Editing a minibinder against a lysyl-tRNA synthetase

The binder covers a mixed surface on a class 2 lysyl-tRNA synthetase from Ectothiorhodospira, possibly one domain of the enzyme. The site combines a tryptophan on a strand, helical stretches bearing leucines and polar side chains, and a neighbouring loop. The binder, 72 residues long, meets it with its second and third helices.

Target sequence: MDKSRLYRHAKELRQQSTDAENLLWYHLRGRRMWGLKFRRQKVIGPYIVDFVCIEAGLIIEADGGQHADRCLRDSERSAFLEQRGFEVLRFWNHEILLETECVLRQIWEVLDRRG

Starting binder: GKSYDELFAEAEQVFAEAEKVSGNKVLLLAKAREALRIMKRALAAAKSKSEKSRVKRIFNPKLSEIIAKLLQ

Backbone model:
Amino acid sequence: MDKSRLYRHAKELRQQSTDAENLLWYHLRGRRMWGLKFRRQKVIGPYIVDFVCIEAGLIIEADGGQHADRCLRDSERSAFLEQRGFEVLRFWNHEILLETECVLRQIWEVLDRRG
Amino acid sequence: GKSYDELFAEAEQVFAEAEKVSGNKVLLLAKAREALRIMKRALAAAKSKSEKSRVKRIFNPKLSEIIAKLLQ
């Protein structure tokens, strides 16, 4: 893969990460999911989480998938948040973009179980 | 179940098939979804960080390229 193609791929991945986060926020904002308030980019302890519903104890994270060596950090992050009563759901950006209905259904099922 | 190597090879085949239908958005979307499902199965079958990284490094750019075409 030449450098020009690598640059285009990196640009596409960044744009699709933004698109995925905005698409998910569109469905969560304005109390659209069961009247629950989701907040974006919220600080919890040493972490900034993508989306959180404090009332339901649910954190949702969108992941770009290109940072394959972050698995240990993800485990520590999840353990910290879970100790504080949050359940953490993670979705790939590609899952959000290609299978949006399935992603929303999974969120709904967790909210139903917790609620 | 299928091994990591078998699932990796299946993903390669599905992406090759997607290239053949890239002019038909309905078929291309179906192939993109199939590719995503196989990638997730390969990640679940992977037993090392290296194997998981390889799936993402090889296939994430290909899937992103397909998504860009679908959004045009």
């Amino acid at each position: 893969m030449d450098k020009s193609r690598l640059y285009r791929h990196a640009k596409e991945l960044r744009q699709q990460s933004t698109d995925a986060e905005n698409l998910l926020w569109y469905h969560l904002r304005g109390r659209r999911m069961w009247g629950l308030k989701f907040r974006r980019q919220k600080v919890i302890g040493p972490y900034i989480v993508d989306f959180v519903c404090i009332e339901a104890g649910l954190i949702i994270e969108a992941d770009g998938g290109q940072h394959a060596d972050r698995c240990l950090r993800d485990s520590e992050r999840s353990a910290f948040l879970e100790q504080r009563g949050f359940e953490v759901l993670r979705f790939w950006n590609h899952e959000i973009l290609l299978e949006t209905e399935c992603v929303l259904r999974q969120i709904w099922e967790v909210l139903d179980r917790r609620g | 179940g299928k091994s990591y190597d078998e699932l990796f090879a299946e993903a390669e085949q599905v992406f090759a098939e997607a290239e053949k239908v890239s002019g038909n958005k309905v078929l291309l979307l179906a192939k993109a979804r199939e590719a995503l499902r196989i990638m997730k199965r390969a990640l679940a079958a992977a037993k090392s960080k290296s194997e998981k990284s390889r799936v993402k490094r090889i296939f994430n750019p290909k899937l992103s390229e397909i998504i860009a075409k679908l959004l045009q």

All structures and changes in binding here come from a computer model, not from the lab. Each design is made from, and compared with, the best one so far, called the parent. Edits are always to the binder, and target residues are marked as such.

1. Q: What happens with L43→M, K49→W and I67→L? A: The design ranks far lower, and the parent stays. In the parent, L43 rests on target W92, K49 on target D69, and I67 against target Q16, H94 and L98. The variant has no reliable pose, so it cannot show which of these contacts suffers.

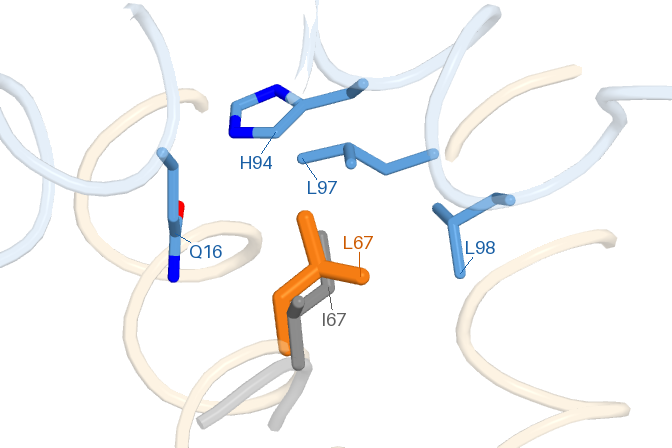
I67→L beside target Q16, H94, L97 and L98, with the old side chain gray, the new one orange and the target blue. In every panel, a dashed line is a polar contact in that particular model; the text counts only contacts that most of the models share.

2. Q: How do I38→V and K56→E fare? A: Predicted binding is essentially unchanged, and neither edit is kept. Position 38 has no stable contact with the target in either form. On helix 3, K56 lies against target G65 and W92, whereas the shorter, oppositely charged glutamate only grazes target G65 and Q66. The lysine's packing therefore seems dispensable.

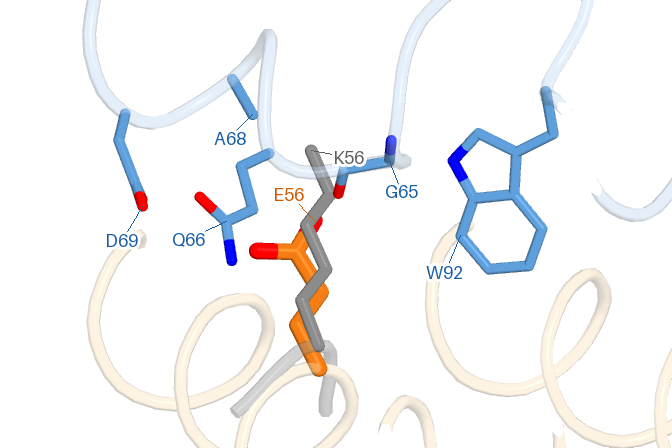
K56→E with target G65, Q66, A68, D69 and W92.

3. Q: What about G1→S with K56→E? A: This design ranks higher and becomes the parent. Position 1, at the chain's tip, makes no lasting contact. E56 gives up the lysine's contacts to pack against target A68 and hydrogen-bond to its backbone. A carboxylate suits exposed backbone NH groups, which may explain the gain. Yet the same edit makes no such bond in design 2, so the credit is uncertain.

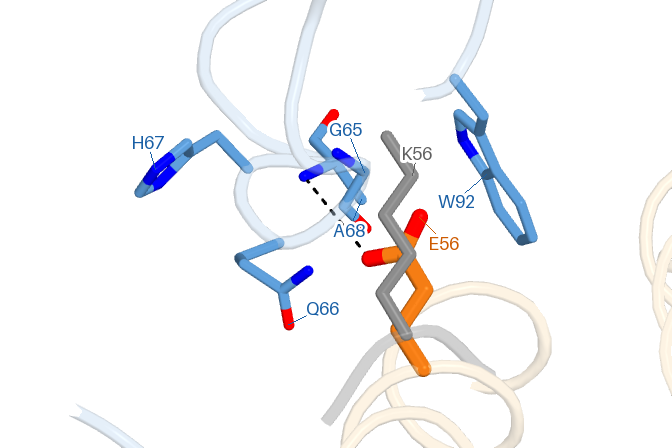
K56→E with target G65, Q66, H67, A68 and W92.

4. Q: What do A32→G, R33→Q and N60→E do? A: Predicted binding is improved, and all three edits carry forward. On helix 2, G32 loses most of the alanine's contact with target L98, but Q33 keeps the arginine's hydrogen bond to that residue's backbone and also packs against it. On helix 3, N60 bonds to the backbone of target G65, while E60 leans on target H94. A closer fit of Q33 may help, though no edit is isolated.

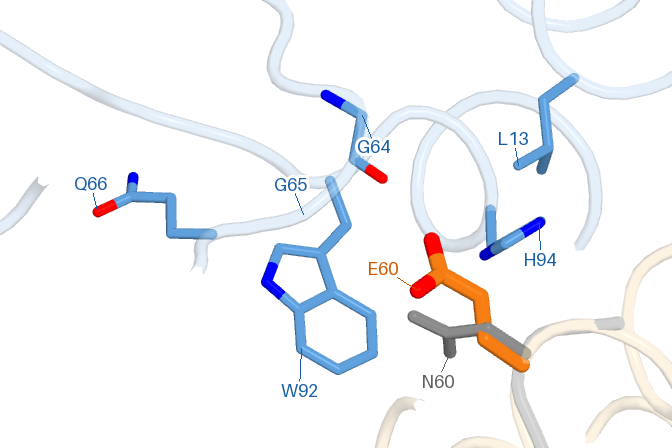
N60→E with target L13, G65, Q66, W92 and H94.

5. Q: How does the binder take L43→I, K49→L and I67→L? A: It is inferior by the score, so the edits are dropped. I43 still meets target W92, and position 49 is now out of steady contact either way. L67 keeps target H94 and L98 but trades target Q16 for L97, while binder E60 loses its packing on target H94. Leucine and isoleucine differ only in branching, so shape may matter here.

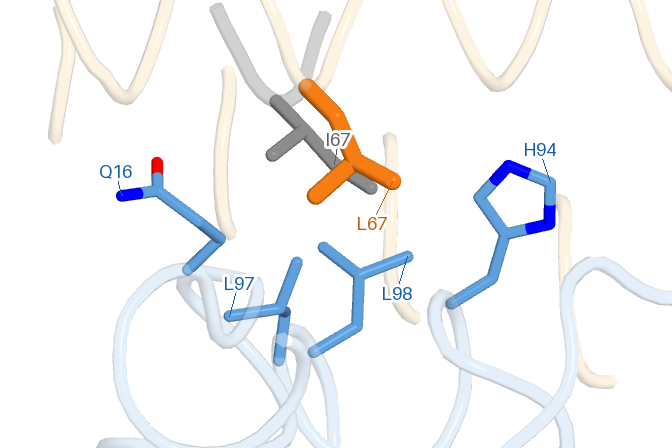
I67→L with target Q16, H94, L97 and L98.

6. Q: What follows from L36→Y, R37→K, E56→L and E65→Y? A: The design ranks much lower and is set aside. L36 nestles among target W92, H94, E95, L98 and E99; the larger tyrosine loses H94. K37 fails to keep the arginine's salt bridge to target E99, and binder K40 loses its bridge to target E95. Positions 56 and 65 only brush the target before and after. Losing both charge pairs is a plausible cause.

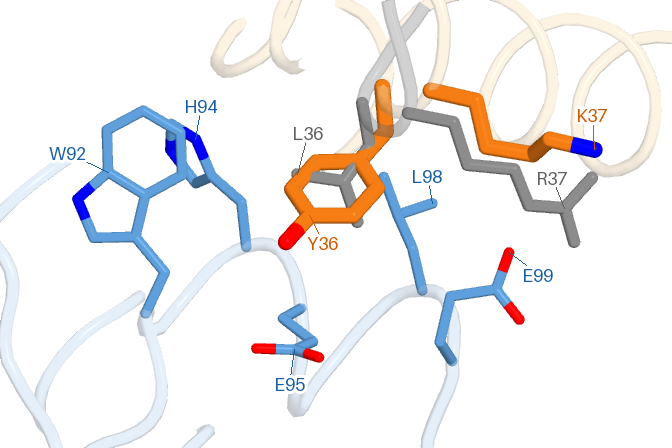
L36→Y and R37→K with target W92, H94, E95, L98 and E99.

7. Q: What is the effect of K40→R and I67→L? A: Predicted binding is sharply reduced, and the parent stands. R40 keeps the lysine's salt bridge to target E95 and adds one to target E99. L67 retains the isoleucine's partners and also reaches target L97. These contacts do not explain the drop, a reminder that more contacts need not mean a better design.

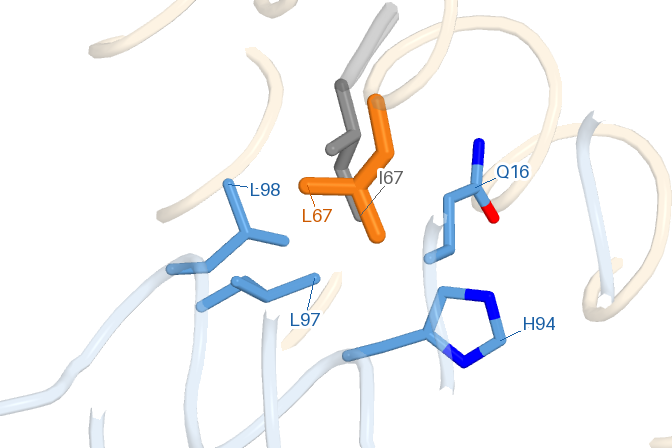
I67→L with target Q16, H94, L97 and L98.

8. Q: Where do S53→E and I66→V leave the design? A: It ranks about level with the parent, which is retained. Both positions lie on helix 3, and neither holds a contact with the target before or after. That probably explains why an added charge and a trimmed side chain matter so little.

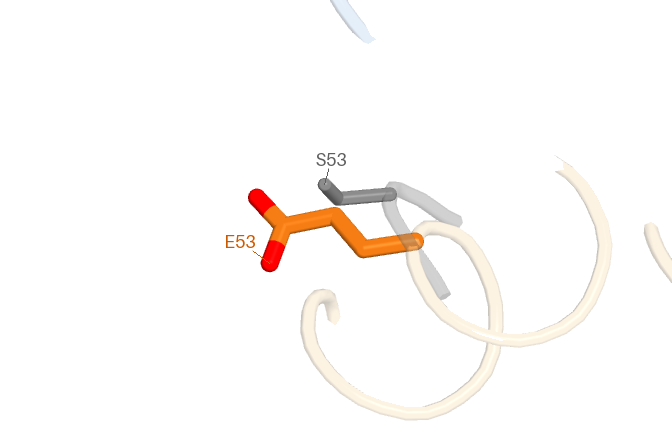
S53→E, with no target residue near enough to draw.

9. Q: What comes of L36→D, R37→K and I67→V? A: The design is far inferior by the score and is discarded. No trustworthy pose emerges. In the parent, L36 packs close to target E95 and E99, where an aspartate could be repelled and would offer little nonpolar surface. The other edits alter the partner of target E99 and shorten the side chain facing target H94 and L98, so any of the three could contribute.

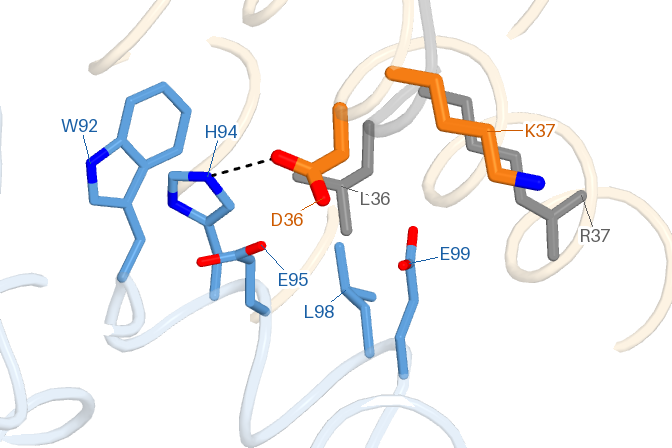
L36→D and R37→K with target W92, H94, E95, L98 and E99.

10. Q: How do K52→A, S53→E, K62→Q and L71→A fare? A: The design is superior by the score, and all four edits enter the parent. Previously out of contact, position 53 now packs on target A68 and position 52 grazes it. Q62 makes no contact, and A71 gives up a faint one with target D19. Elsewhere, binder E56 gains a hydrogen bond to the backbone of target H67, E60 one to target H9, and S64 one to target E12 while losing its bond to target H94. Helix 3 appears to settle differently. S53→E makes no contact in design 8, so its role probably depends on the accompanying edits.

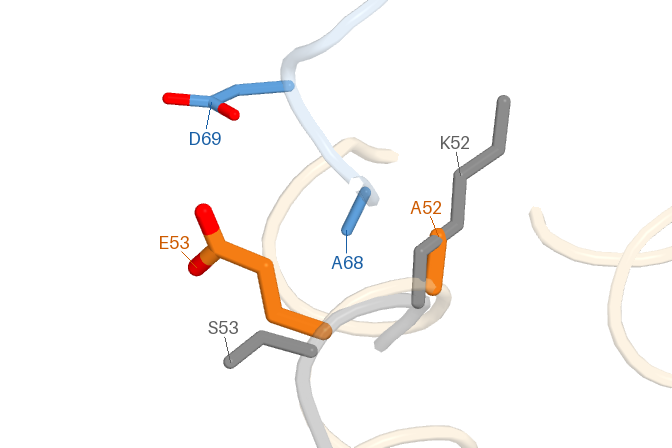
K52→A and S53→E with target A68 and D69.

11. Q: What happens with E65→P and A68→R? A: Predicted binding is greatly reduced, and neither edit is kept. Position 65 barely reaches target E12 in either form. Binder R68 adds a salt bridge to the alanine's packing on target E12, and binder K49 pairs with target D69. However, E60 and S64 lose their hydrogen bonds to target H9 and E12, and L63 leaves target L98. Proline cannot donate a backbone hydrogen bond and may distort helix 3, though the bulky arginine could also displace it.

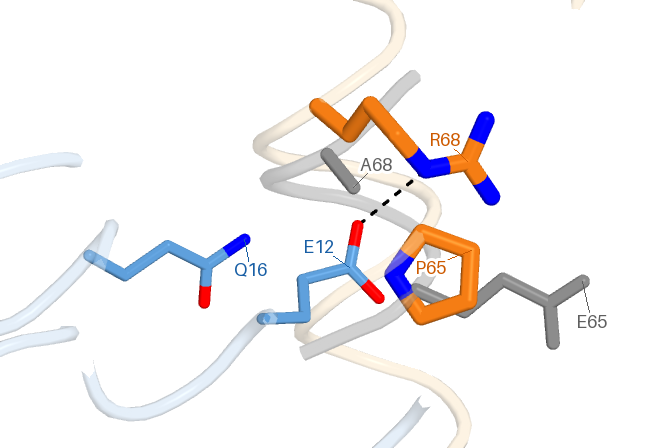
A68→R and E65→P with target E12 and Q16.

12. Q: What do E60→D and I67→L do? A: The design ranks far below the parent, which stays. Aspartate, one carbon shorter, loses the glutamate's hydrogen bond to target H9 and only skims target H67 and H94. Binder S64 also loses its bond to target E12. L67 touches the same residues as I67, so the shorter reach at 60 is the visible suspect, but every design so far with L67 ranks lower.

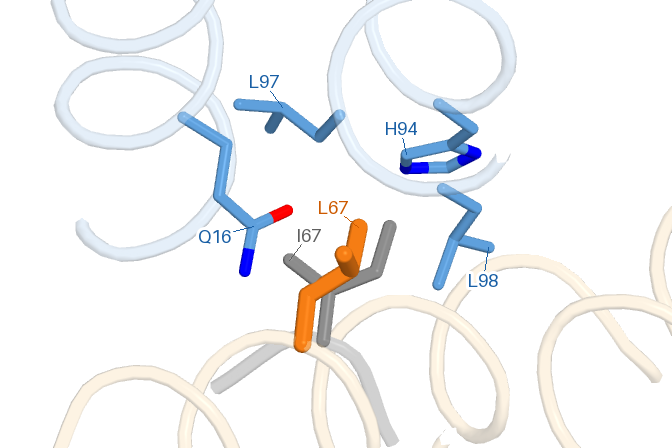
I67→L with target Q16, H94, L97 and L98.

13. Q: What about L36→F with S64→I? A: Predicted binding is reduced, and both edits are dropped. F36 gains target W92 but loses target E99. I64 packs on target E12 and L13 and keeps the backbone bond to target Q16, but it has no hydroxyl for the serine's bonds to E12 and Q16. Binder E65 replaces E60 in bonding to target H9, and L63 loses target L98. The new packing apparently fails to repay these losses.

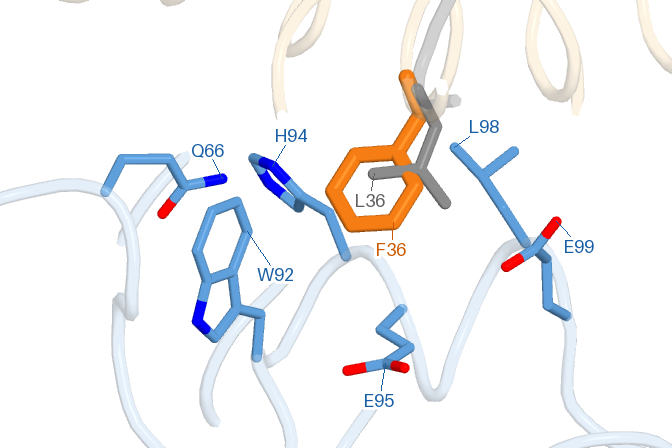
L36→F with target Q66, W92, H94, E95, L98 and E99.

14. Q: How does the binder take L29→I, Q33→K, R37→K and I67→T? A: It ranks much lower, leaving the parent in place. I29 loses a light touch on target L98. K33 lies against target E99, abandoning the glutamine's bond and packing with target L98, and K37 again makes no salt bridge. The smaller, polar T67 hydrogen-bonds to target H94 but loses target L98, as does binder L63. Uncovering that leucine from several sides is a likely cost.

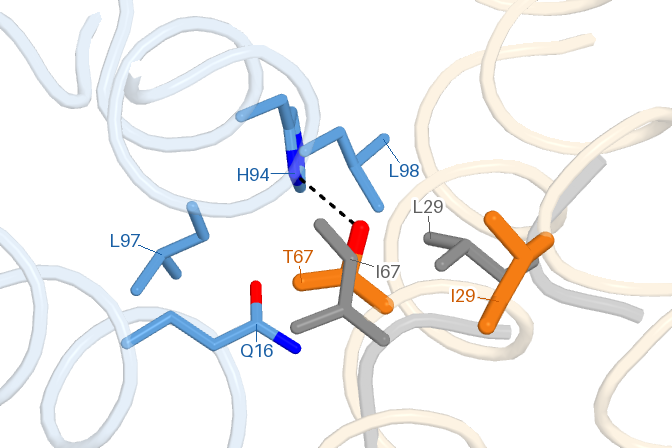
I67→T and L29→I with target Q16, H94, L97 and L98.

15. Q: What is the effect of A52→S and S64→G? A: By the score the design is inferior, and it is not kept. S52 loses the alanine's slight contact with target A68. G64 keeps the backbone bond to target Q16 but not the side-chain bonds to target E12 and Q16, and binder E60 lets go of target H9. With design 13, this suggests that the serine hydroxyl matters, although glycine may also loosen the helix.

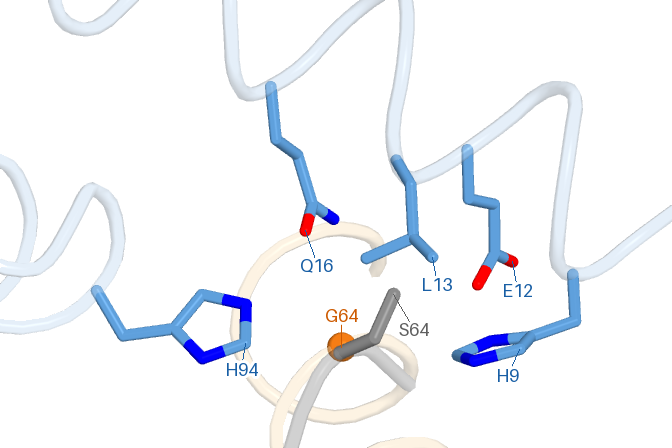
S64→G with target H9, E12, L13, Q16 and H94.

16. Q: What follows from R37→N and E56→Q? A: Predicted binding is greatly reduced, so the parent remains. The short, neutral N37 cannot form the salt bridge to target E99. Q56 still packs on target Q66, but its hydrogen bond moves from the backbone of target H67 to that of G65, perhaps because an amide can donate as well as accept. Binder E60 and S64 lose their bonds to target H9 and E12. Either edit could be responsible.

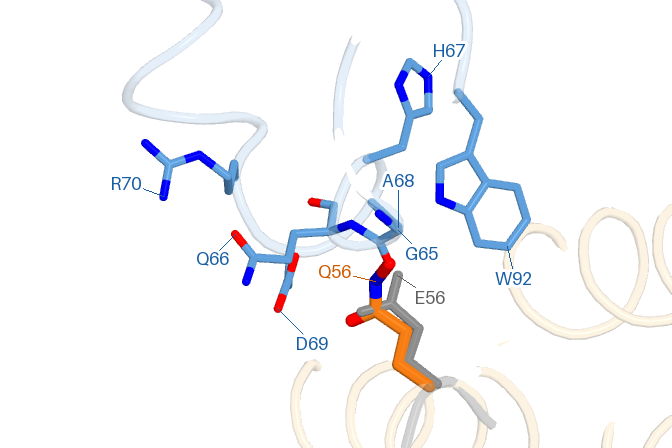
E56→Q with target G65, Q66, H67 and A68.

17. Q: What comes of G32→I, L36→Y, K40→Y and P61→L? A: The design is far inferior by the score and is set aside. In the parent, G32 and L36 face target L98, K40 pairs with target E95, and P61 rests on target H9. The edits add bulk and remove a positive charge. Crowding is plausible, but the model finds no dependable pose to show it.

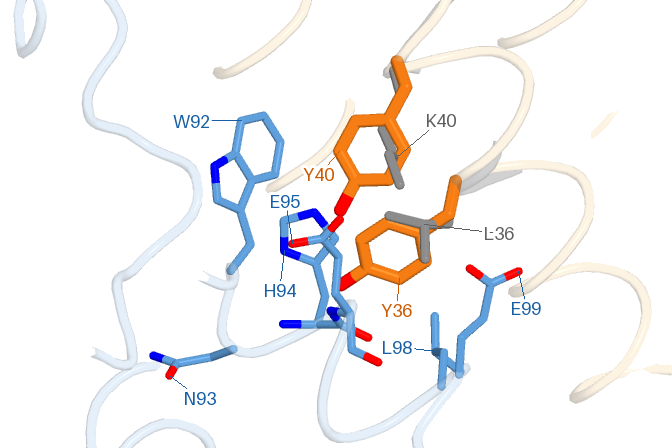
L36→Y and K40→Y, laid onto the parent's pose, with target W92, H94, E95, L98 and E99.

18. Q: How do E56→Q and E60→I fare? A: The design ranks far lower, and the parent is retained. The parent's glutamates hydrogen-bond to the backbone of target H67 and to target H9. Glutamine removes one charge, and isoleucine offers no side-chain hydrogen bond at all. Helix 3 may lose its polar anchors, though the variant's pose is too uncertain to tell.

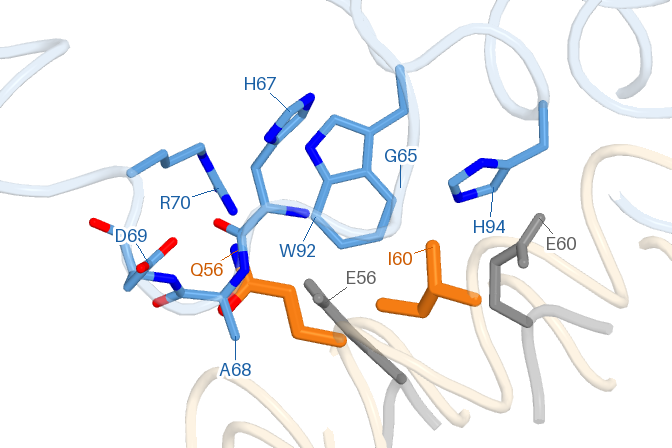
E56→Q and E60→I, laid onto the parent's pose, with target G65, H67, A68, W92 and H94.

The best overall is design 10, which carries G1→S, A32→G, R33→Q, K52→A, S53→E, K56→E, N60→E, K62→Q and L71→A. It ranks far higher than the starting binder, and its interface is predicted with confidence.

Final binder: SKSYDELFAEAEQVFAEAEKVSGNKVLLLAKGQEALRIMKRALAAAKSKSEAERVERIFEPQLSEIIAKLAQ

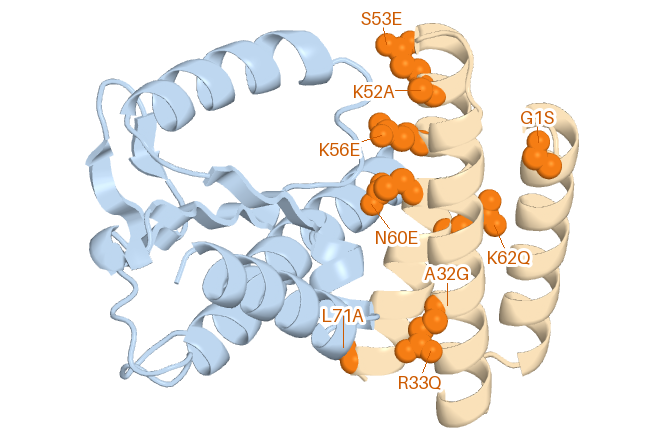
The final complex, with the target pale blue, the binder pale orange and the side chains that differ from the start as orange spheres.

Since no edit is tested alone, the lessons for this target rest on recurring patterns. The predictions favor a nonpolar centre, with binder L36, L63 and I67 against target H94 and L98, and L43 on target W92. Binder Q33 adds packing and a hydrogen bond to the backbone of target L98. Beside this centre, they favor positive side chains, R37 and K40, paired with target E99 and E95.

Along helix 3, the predictions favor glutamates at 53 and 56 against the target's Q66–A68 loop, a glutamate at 60 to reach target H9, and a small hydroxyl-bearing serine at 64 between target E12 and Q16. Binder P61 and A68 rest on target H9 and E12.

They disfavor designs with aromatic or acidic residues at 36, lysine or asparagine at 37, a neutral replacement for E56, or proline at 65 together with arginine at 68. Even conservative swaps call for caution: every design that replaces I67, K40 or E60 ranks lower.